The target is a helix-turn-helix domain-containing protein from Clostridium.

Target sequence: MEKLWYSVDEVSVLLGVSKQTIRDKISTKEIKGSKVGREWRILKDEVNSILGISSTDEKDRYIKELENKIKYITLQNETFKDIAKTLIKVINLE

Starting binder sequence: SKKEIKKIKKELEKLIKKLDKFDERLSKFEKKLKEIRKNATGSKEQRELIKIYAKNIYKTQEEIKIVRIKIIDLLIELKKVKNQ

Computed backbone of the complex, before any changes:
């Protein structure tokens, strides 16, 4: 049965940083970890979130990119609508 | 002239309404994409749906670009009319 967590050693290999860096980031709560006995356990979802990698990560990242695209399009539309509405008001004042 | 300014105002209002409709359409796509992300199974069917929504978002973006250009053209026209 595959476990749902990584050890500090495993996270160190996956992220390409030292074990001490991982421990420091857990202590500063930049990486969420739980201590079980004498070992830190970092959920696979936490590590995958940091790396942007999972079995669904490419799909999830693409969806987030599309959501961000929608956000920027609608924000730009808000600007265009505000400019047009402002000019309509100026026209009415003349 | 006052007649030209009123015509520009009416067209700007029409274009604002078009942008509102596009925003609404995009909001519906966003909602569907969020549902797919929450219920992600990695299935071939979900991947095809994502591609369909992506295509629809890009198509809508192209339609919006056309409307934005029309708004810019009307703003330029209004500046010319007001300077006469």

Every structure and every verdict on binding here is predicted by computer rather than measured.

## Step 1: D23L

The edit D23L, in the binder's first helix, ranks higher than the starting design. The aspartate hydrogen-bonds to target N77 and forms a salt bridge with target K81, but it also sits near the like charge of target E78. Leucine gives up both polar bonds and rests against N77 and E78. Relief from repulsion and a nonpolar fit probably outweigh the lost bonds, although binder D20 now comes close to E78. This design becomes the parent, on which further edits are made.

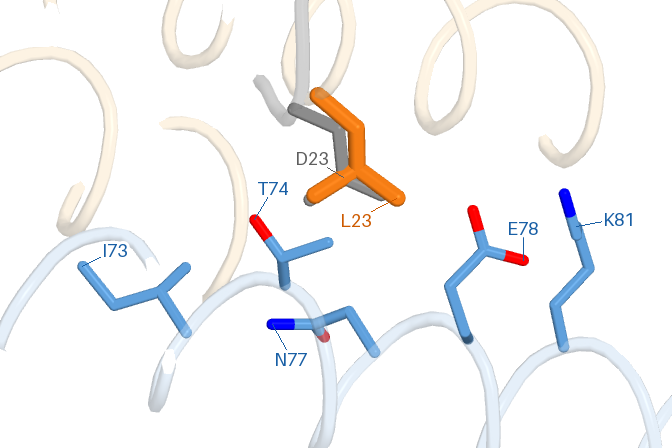
D23L with target I73, T74, N77, E78 and K81, the old side chain in gray, the new one in orange and target residues in blue. Throughout, dashed lines are the polar contacts of just the one model drawn; only those that persist from model to model count as bonds in the text.

## Step 2: E24A

E24A, at the next position along the binder, ranks level with the parent. Neither glutamate nor alanine keeps up a contact with the target, so the lost charge has no partner there to miss. The parent is unchanged.

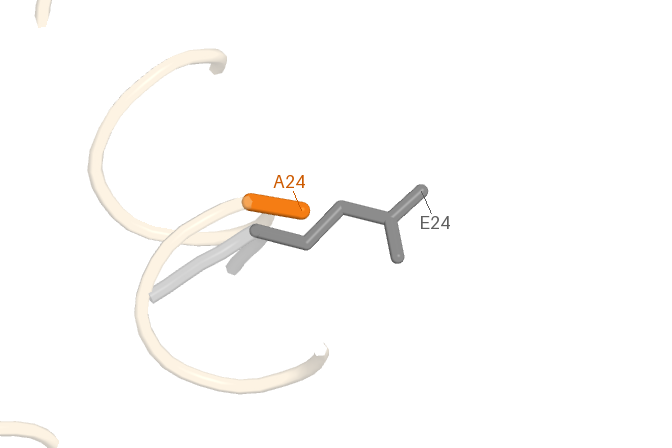
E24A, with no target residue near enough to be drawn.

## Step 3: I50Y

I50Y, in the binder's second helix, is predicted to be very damaging. The isoleucine fits against target K59, Y62 and I63. Tyrosine keeps Y62 and I63 but trades K59 for L66, and elsewhere binder I57 loses touch with target K69 and binder R37 with target K64. The long, polar-tipped ring may suit this site poorly and disturb the seating of its neighbors. The edit is dropped.

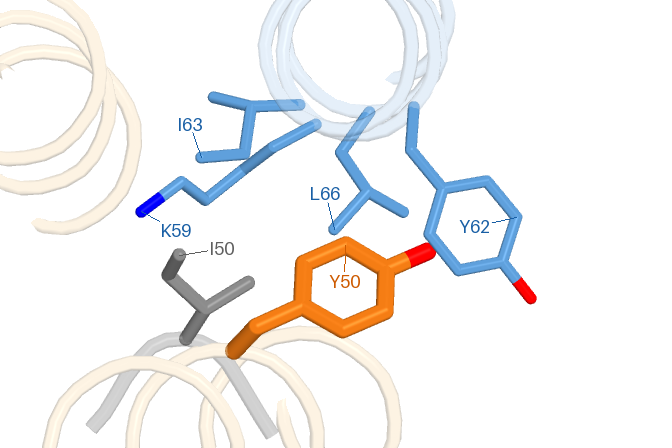
I50Y with target K59, Y62, I63 and L66.

## Step 4: L12K

With L12K in its first helix, the binder is far less likely to bind, by the model. The leucine lies against target I88, a natural pairing of hydrocarbon side chains. The lysine variant cannot be placed reliably on the target, so its contacts are unknown. Replacing a hydrophobic partner for I88 with a flexible, charged chain is the likely cause, and leucine stays.

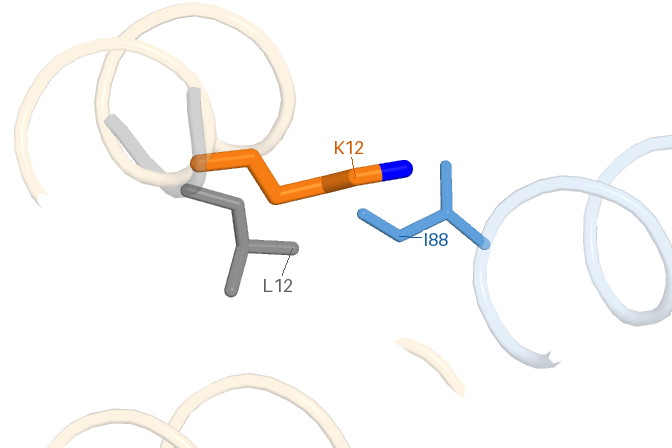
L12K beside target I88, with the variant overlaid on the parent's pose.

## Step 5: I64S

I64S, in the binder's second helix, comes out ahead in the prediction. The isoleucine only grazes target I73 and N77, whereas the smaller serine forms a hydrogen bond with N77. A hydroxyl suits the asparagine's amide, and may make up for the bond that N77 lost through D23L.

Contacts also shift farther away. Binder I5 and K9 reach target I91, binder L12 gains target A84, and binder D20 is no longer close to target E78. The benefit may therefore come from a better overall fit as well as the new bond. The parent now carries D23L and I64S.

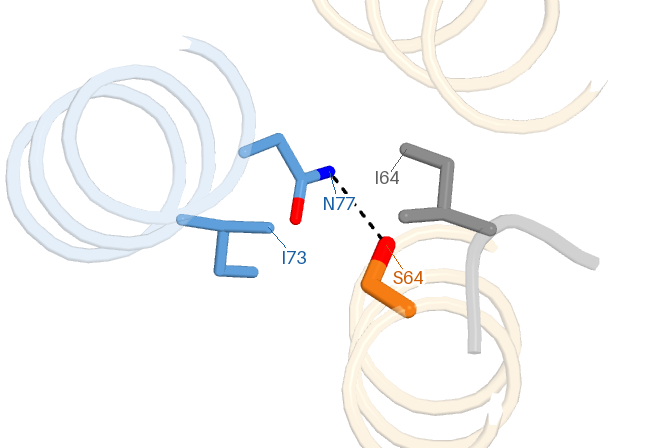
I64S with target I73 and N77.

## Step 6: L12A

L12A ranks far lower than the parent. Binder L12 by now nestles among target A84, L87 and I88, and with alanine the model finds no dependable arrangement of the complex. Alanine is uncharged, so the charge of lysine cannot be the whole explanation for this position's sensitivity. Both results suggest a need for a side chain that is nonpolar and also large enough to cover the patch. Leucine is retained.

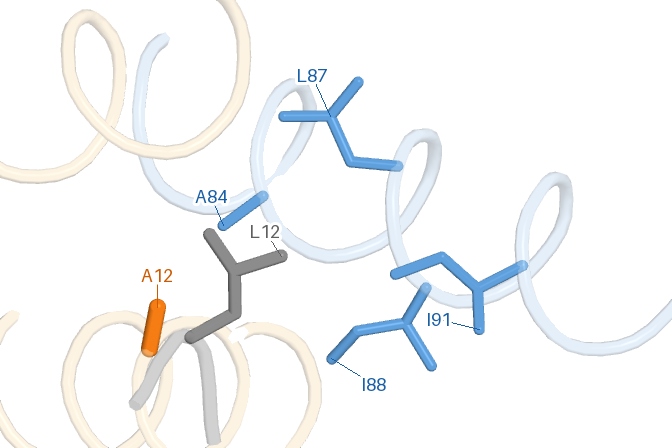
L12A with target A84, L87, I88 and I91, the variant overlaid on the parent's pose.

## Step 7: K79A

K79A, late in the binder's second helix, is predicted to be harmless. The position has no lasting contact with the target before or after. A salt bridge appears far away, between binder R37 and target D60, but brings no evident advantage, and the edit is not carried forward.

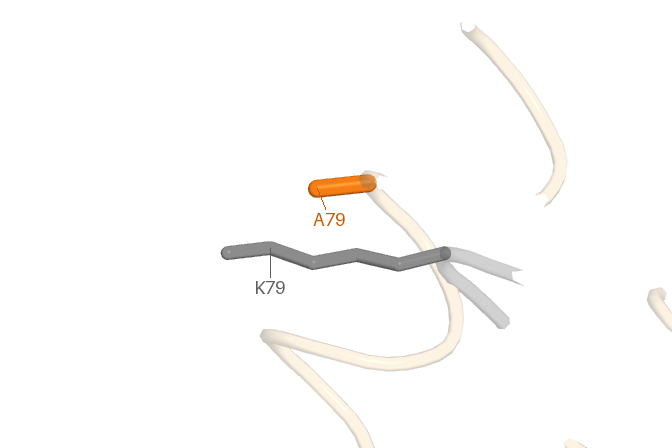
K79A, with no target residue within drawing range.

## Step 8: Y58D

The prediction puts Y58D, in the binder's second helix, about even with the parent. The tyrosine leans on target K69, and aspartate forms a salt bridge with the same lysine. A lysine offers both a hydrocarbon stem and a charged tip, so one kind of contact seems to substitute for the other. The parent keeps its tyrosine.

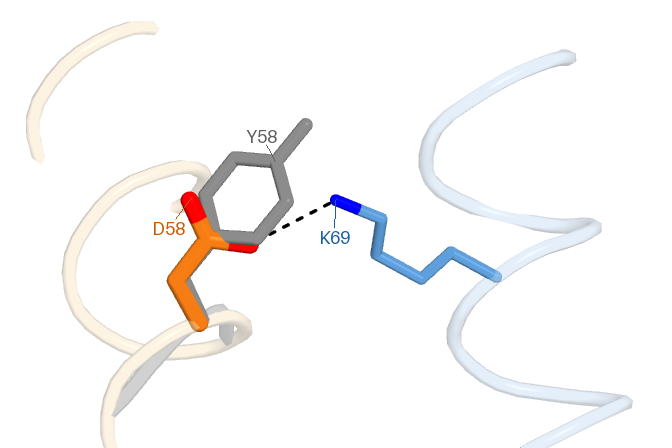
Y58D beside target K69, with the parent overlaid on the variant's pose.

## Step 9: E30F

E30F, in the binder's first helix, is predicted to be tolerated, with no gain. The glutamate touches target I70, and phenylalanine spreads onto target E67 and K71 as well. Those added partners are charged and may offer a nonpolar ring little reward. Binder R37 also gains a salt bridge with target D60 while approaching the like charge of target K64. The edit is set aside.

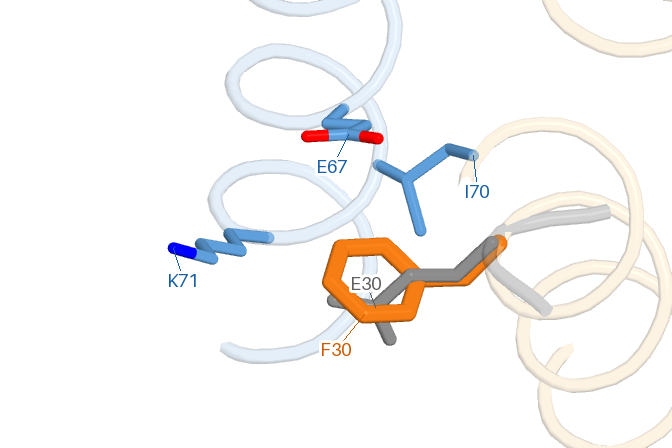
E30F with target E67, I70 and K71.

## Step 10: G42L

G42L, in the loop between the binder's helices, leaves it about as likely to bind, by the model. Glycine hardly reaches target K59. Leucine settles against it, and the backbone of binder N39 hydrogen-bonds to it, but binder I50 loses its own contact with that lysine. K59 appears largely to have exchanged partners, and the parent stays as it is.

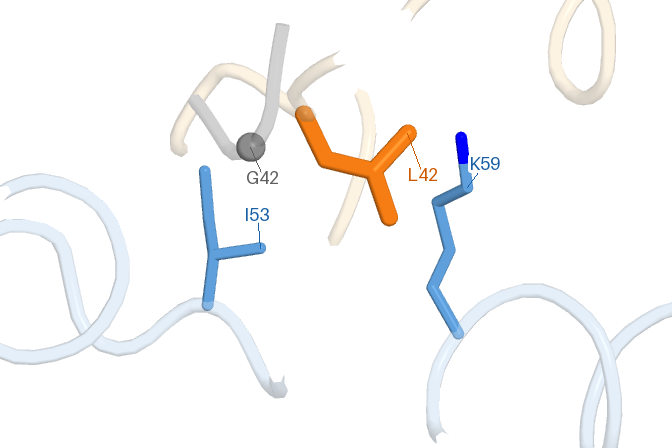
G42L with target I53 and K59, the parent overlaid on the variant's pose.

## Step 11: K3A

Near the binder's N-terminus, K3A makes no appreciable difference to the ranking. Neither side chain engages the target consistently and the rest of the interface is undisturbed, as expected of a position outside the binding surface. The edit is not kept.

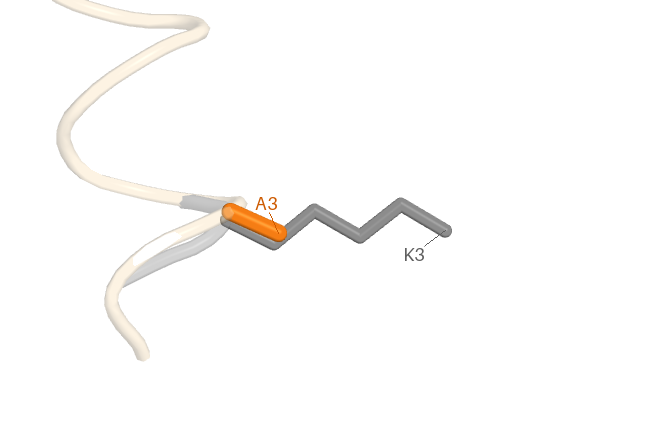
K3A, with the parent overlaid on the variant's pose and no target residue close enough to show.

## Step 12: K82L

K82L, near the binder's C-terminus, comes out neither ahead nor behind in the prediction. The lysine lies along target E94 and forms a salt bridge with it. Leucine keeps the touch without the charge pairing, while binder L78 picks up target L87. A bridge to the target's last residue is probably exposed to water and worth little. The parent is unchanged.

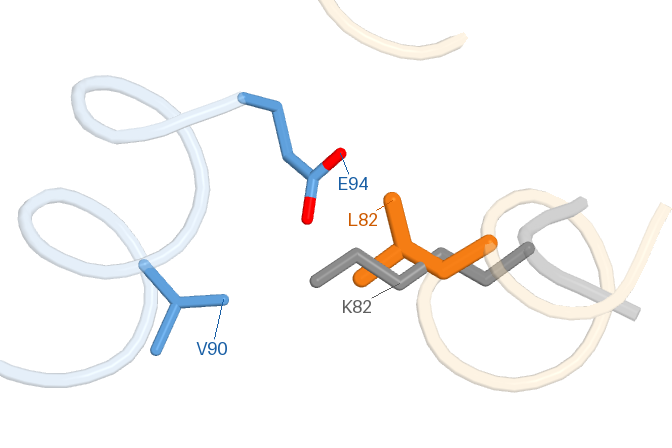
K82L with target V90 and E94, the parent overlaid on the variant's pose.

## Step 13: L19Q

L19Q, in the binder's first helix, is predicted to be harmful. The leucine sits against target N77, F80 and K81. Glutamine keeps N77 and K81 but loses F80, and binder R68 loses its hydrogen bond to N77. Although similar in size to leucine, the polar amide is probably a poorer neighbor for the aromatic ring, and it may unsettle the bonding around N77. The edit is discarded.

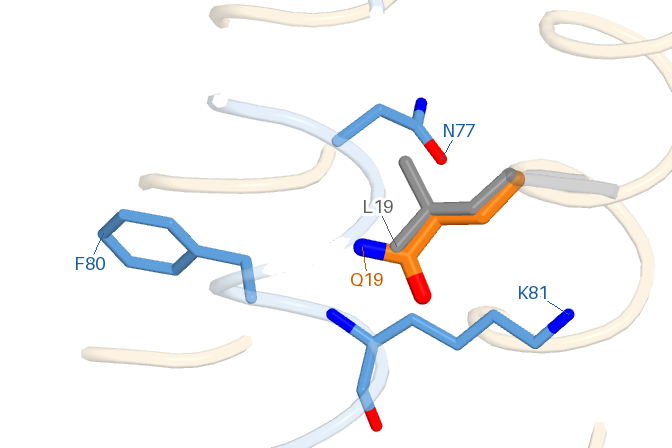
L19Q with target N77, F80 and K81.

## Step 14: K9I

K9I, early in the binder's first helix, falls far behind the parent in the prediction. The lysine lies across target I88 and I91 and hydrogen-bonds to target N92. With isoleucine, the position of the binder on the target becomes uncertain. Lysine plausibly does two jobs here, covering nonpolar surface with its stem and bonding with its tip, and the shorter, branched isoleucine cannot do the second. Lysine remains.

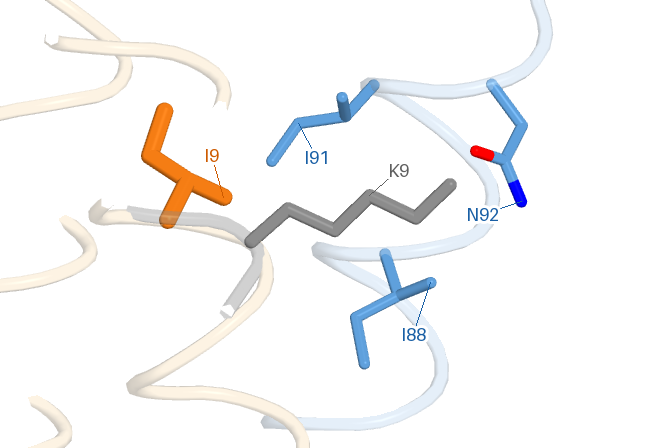
K9I with target I88, I91 and N92, the variant overlaid on the parent's pose.

## Step 15: E30Q

E30Q ranks much the same as the parent. Glutamine preserves the binder's contact with target I70 and adds one with target E67. Since glutamate, glutamine and phenylalanine all reach I70 and fare alike, the charge at this position seems to matter little. The edit is not adopted.

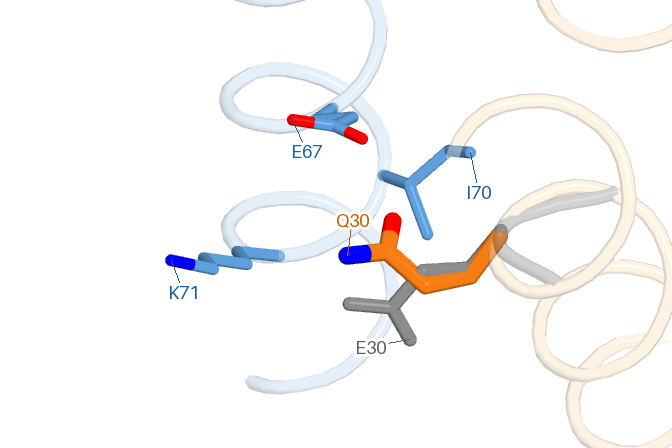
E30Q with target E67, I70 and K71, the parent overlaid on the variant's pose.

## Step 16: F22Y

In the binder's first helix, F22Y is predicted to be neutral. Both rings merely brush target N77, and the added hydroxyl finds no bonding partner on the target. The parent keeps phenylalanine.

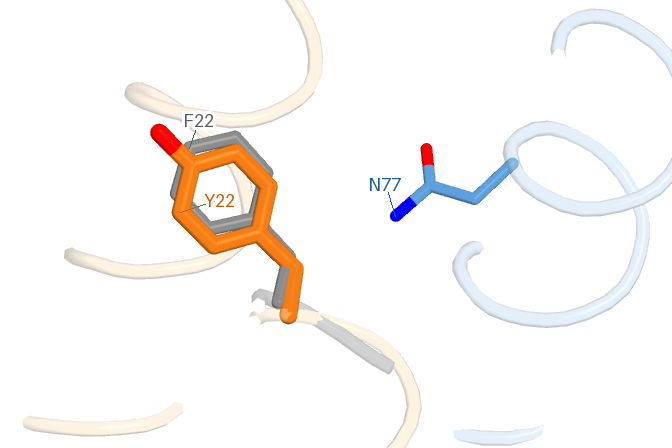
F22Y beside target N77.

## The resulting design

The best design carries D23L and I64S. It ranks far higher than the starting design, and its interface is predicted with confidence.

Final binder sequence: SKKEIKKIKKELEKLIKKLDKFLERLSKFEKKLKEIRKNATGSKEQRELIKIYAKNIYKTQEESKIVRIKIIDLLIELKKVKNQ

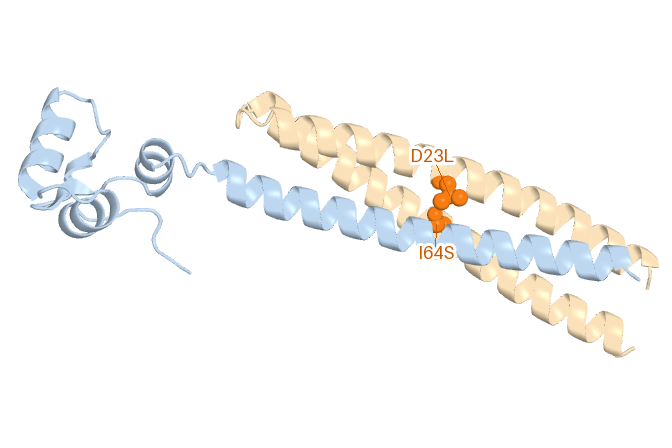
The whole final complex, with the target in pale blue, the binder in pale orange and the side chains that differ from the start as orange spheres.

## What this target wants from a binder

The predictions favor a pair of helices running along the target's C-terminal helical stretch, from about K59 to N92. Toward the N92 end, they favor a sizable hydrophobic side chain, leucine, at binder position 12 against target A84, L87 and I88. Beside it, position 9 does best with a long, polar-tipped lysine that covers target I88 and I91 and bonds to N92.

In the middle, the favored pattern is leucine at binder 19 against target F80, leucine at 23 beside target N77 and E78, and a small hydrogen-bonding serine at 64 facing N77. At the other end, a compact isoleucine at binder 50 suits target K59, Y62 and I63. Binder I16, L26, I57, R68, I71 and L75 also line the modelled interface, though no edit tests them.

The changes to avoid, by these predictions, are charging or shrinking binder position 12, replacing the lysine at 9 with a short hydrophobe, making 19 polar, putting a large ring at 50, and keeping an acid at 23 next to target E78. Binder positions 3, 22, 24, 30, 42, 58, 79 and 82 accept the edits tried, and extra contacts or salt bridges there bring no predicted gain in binding.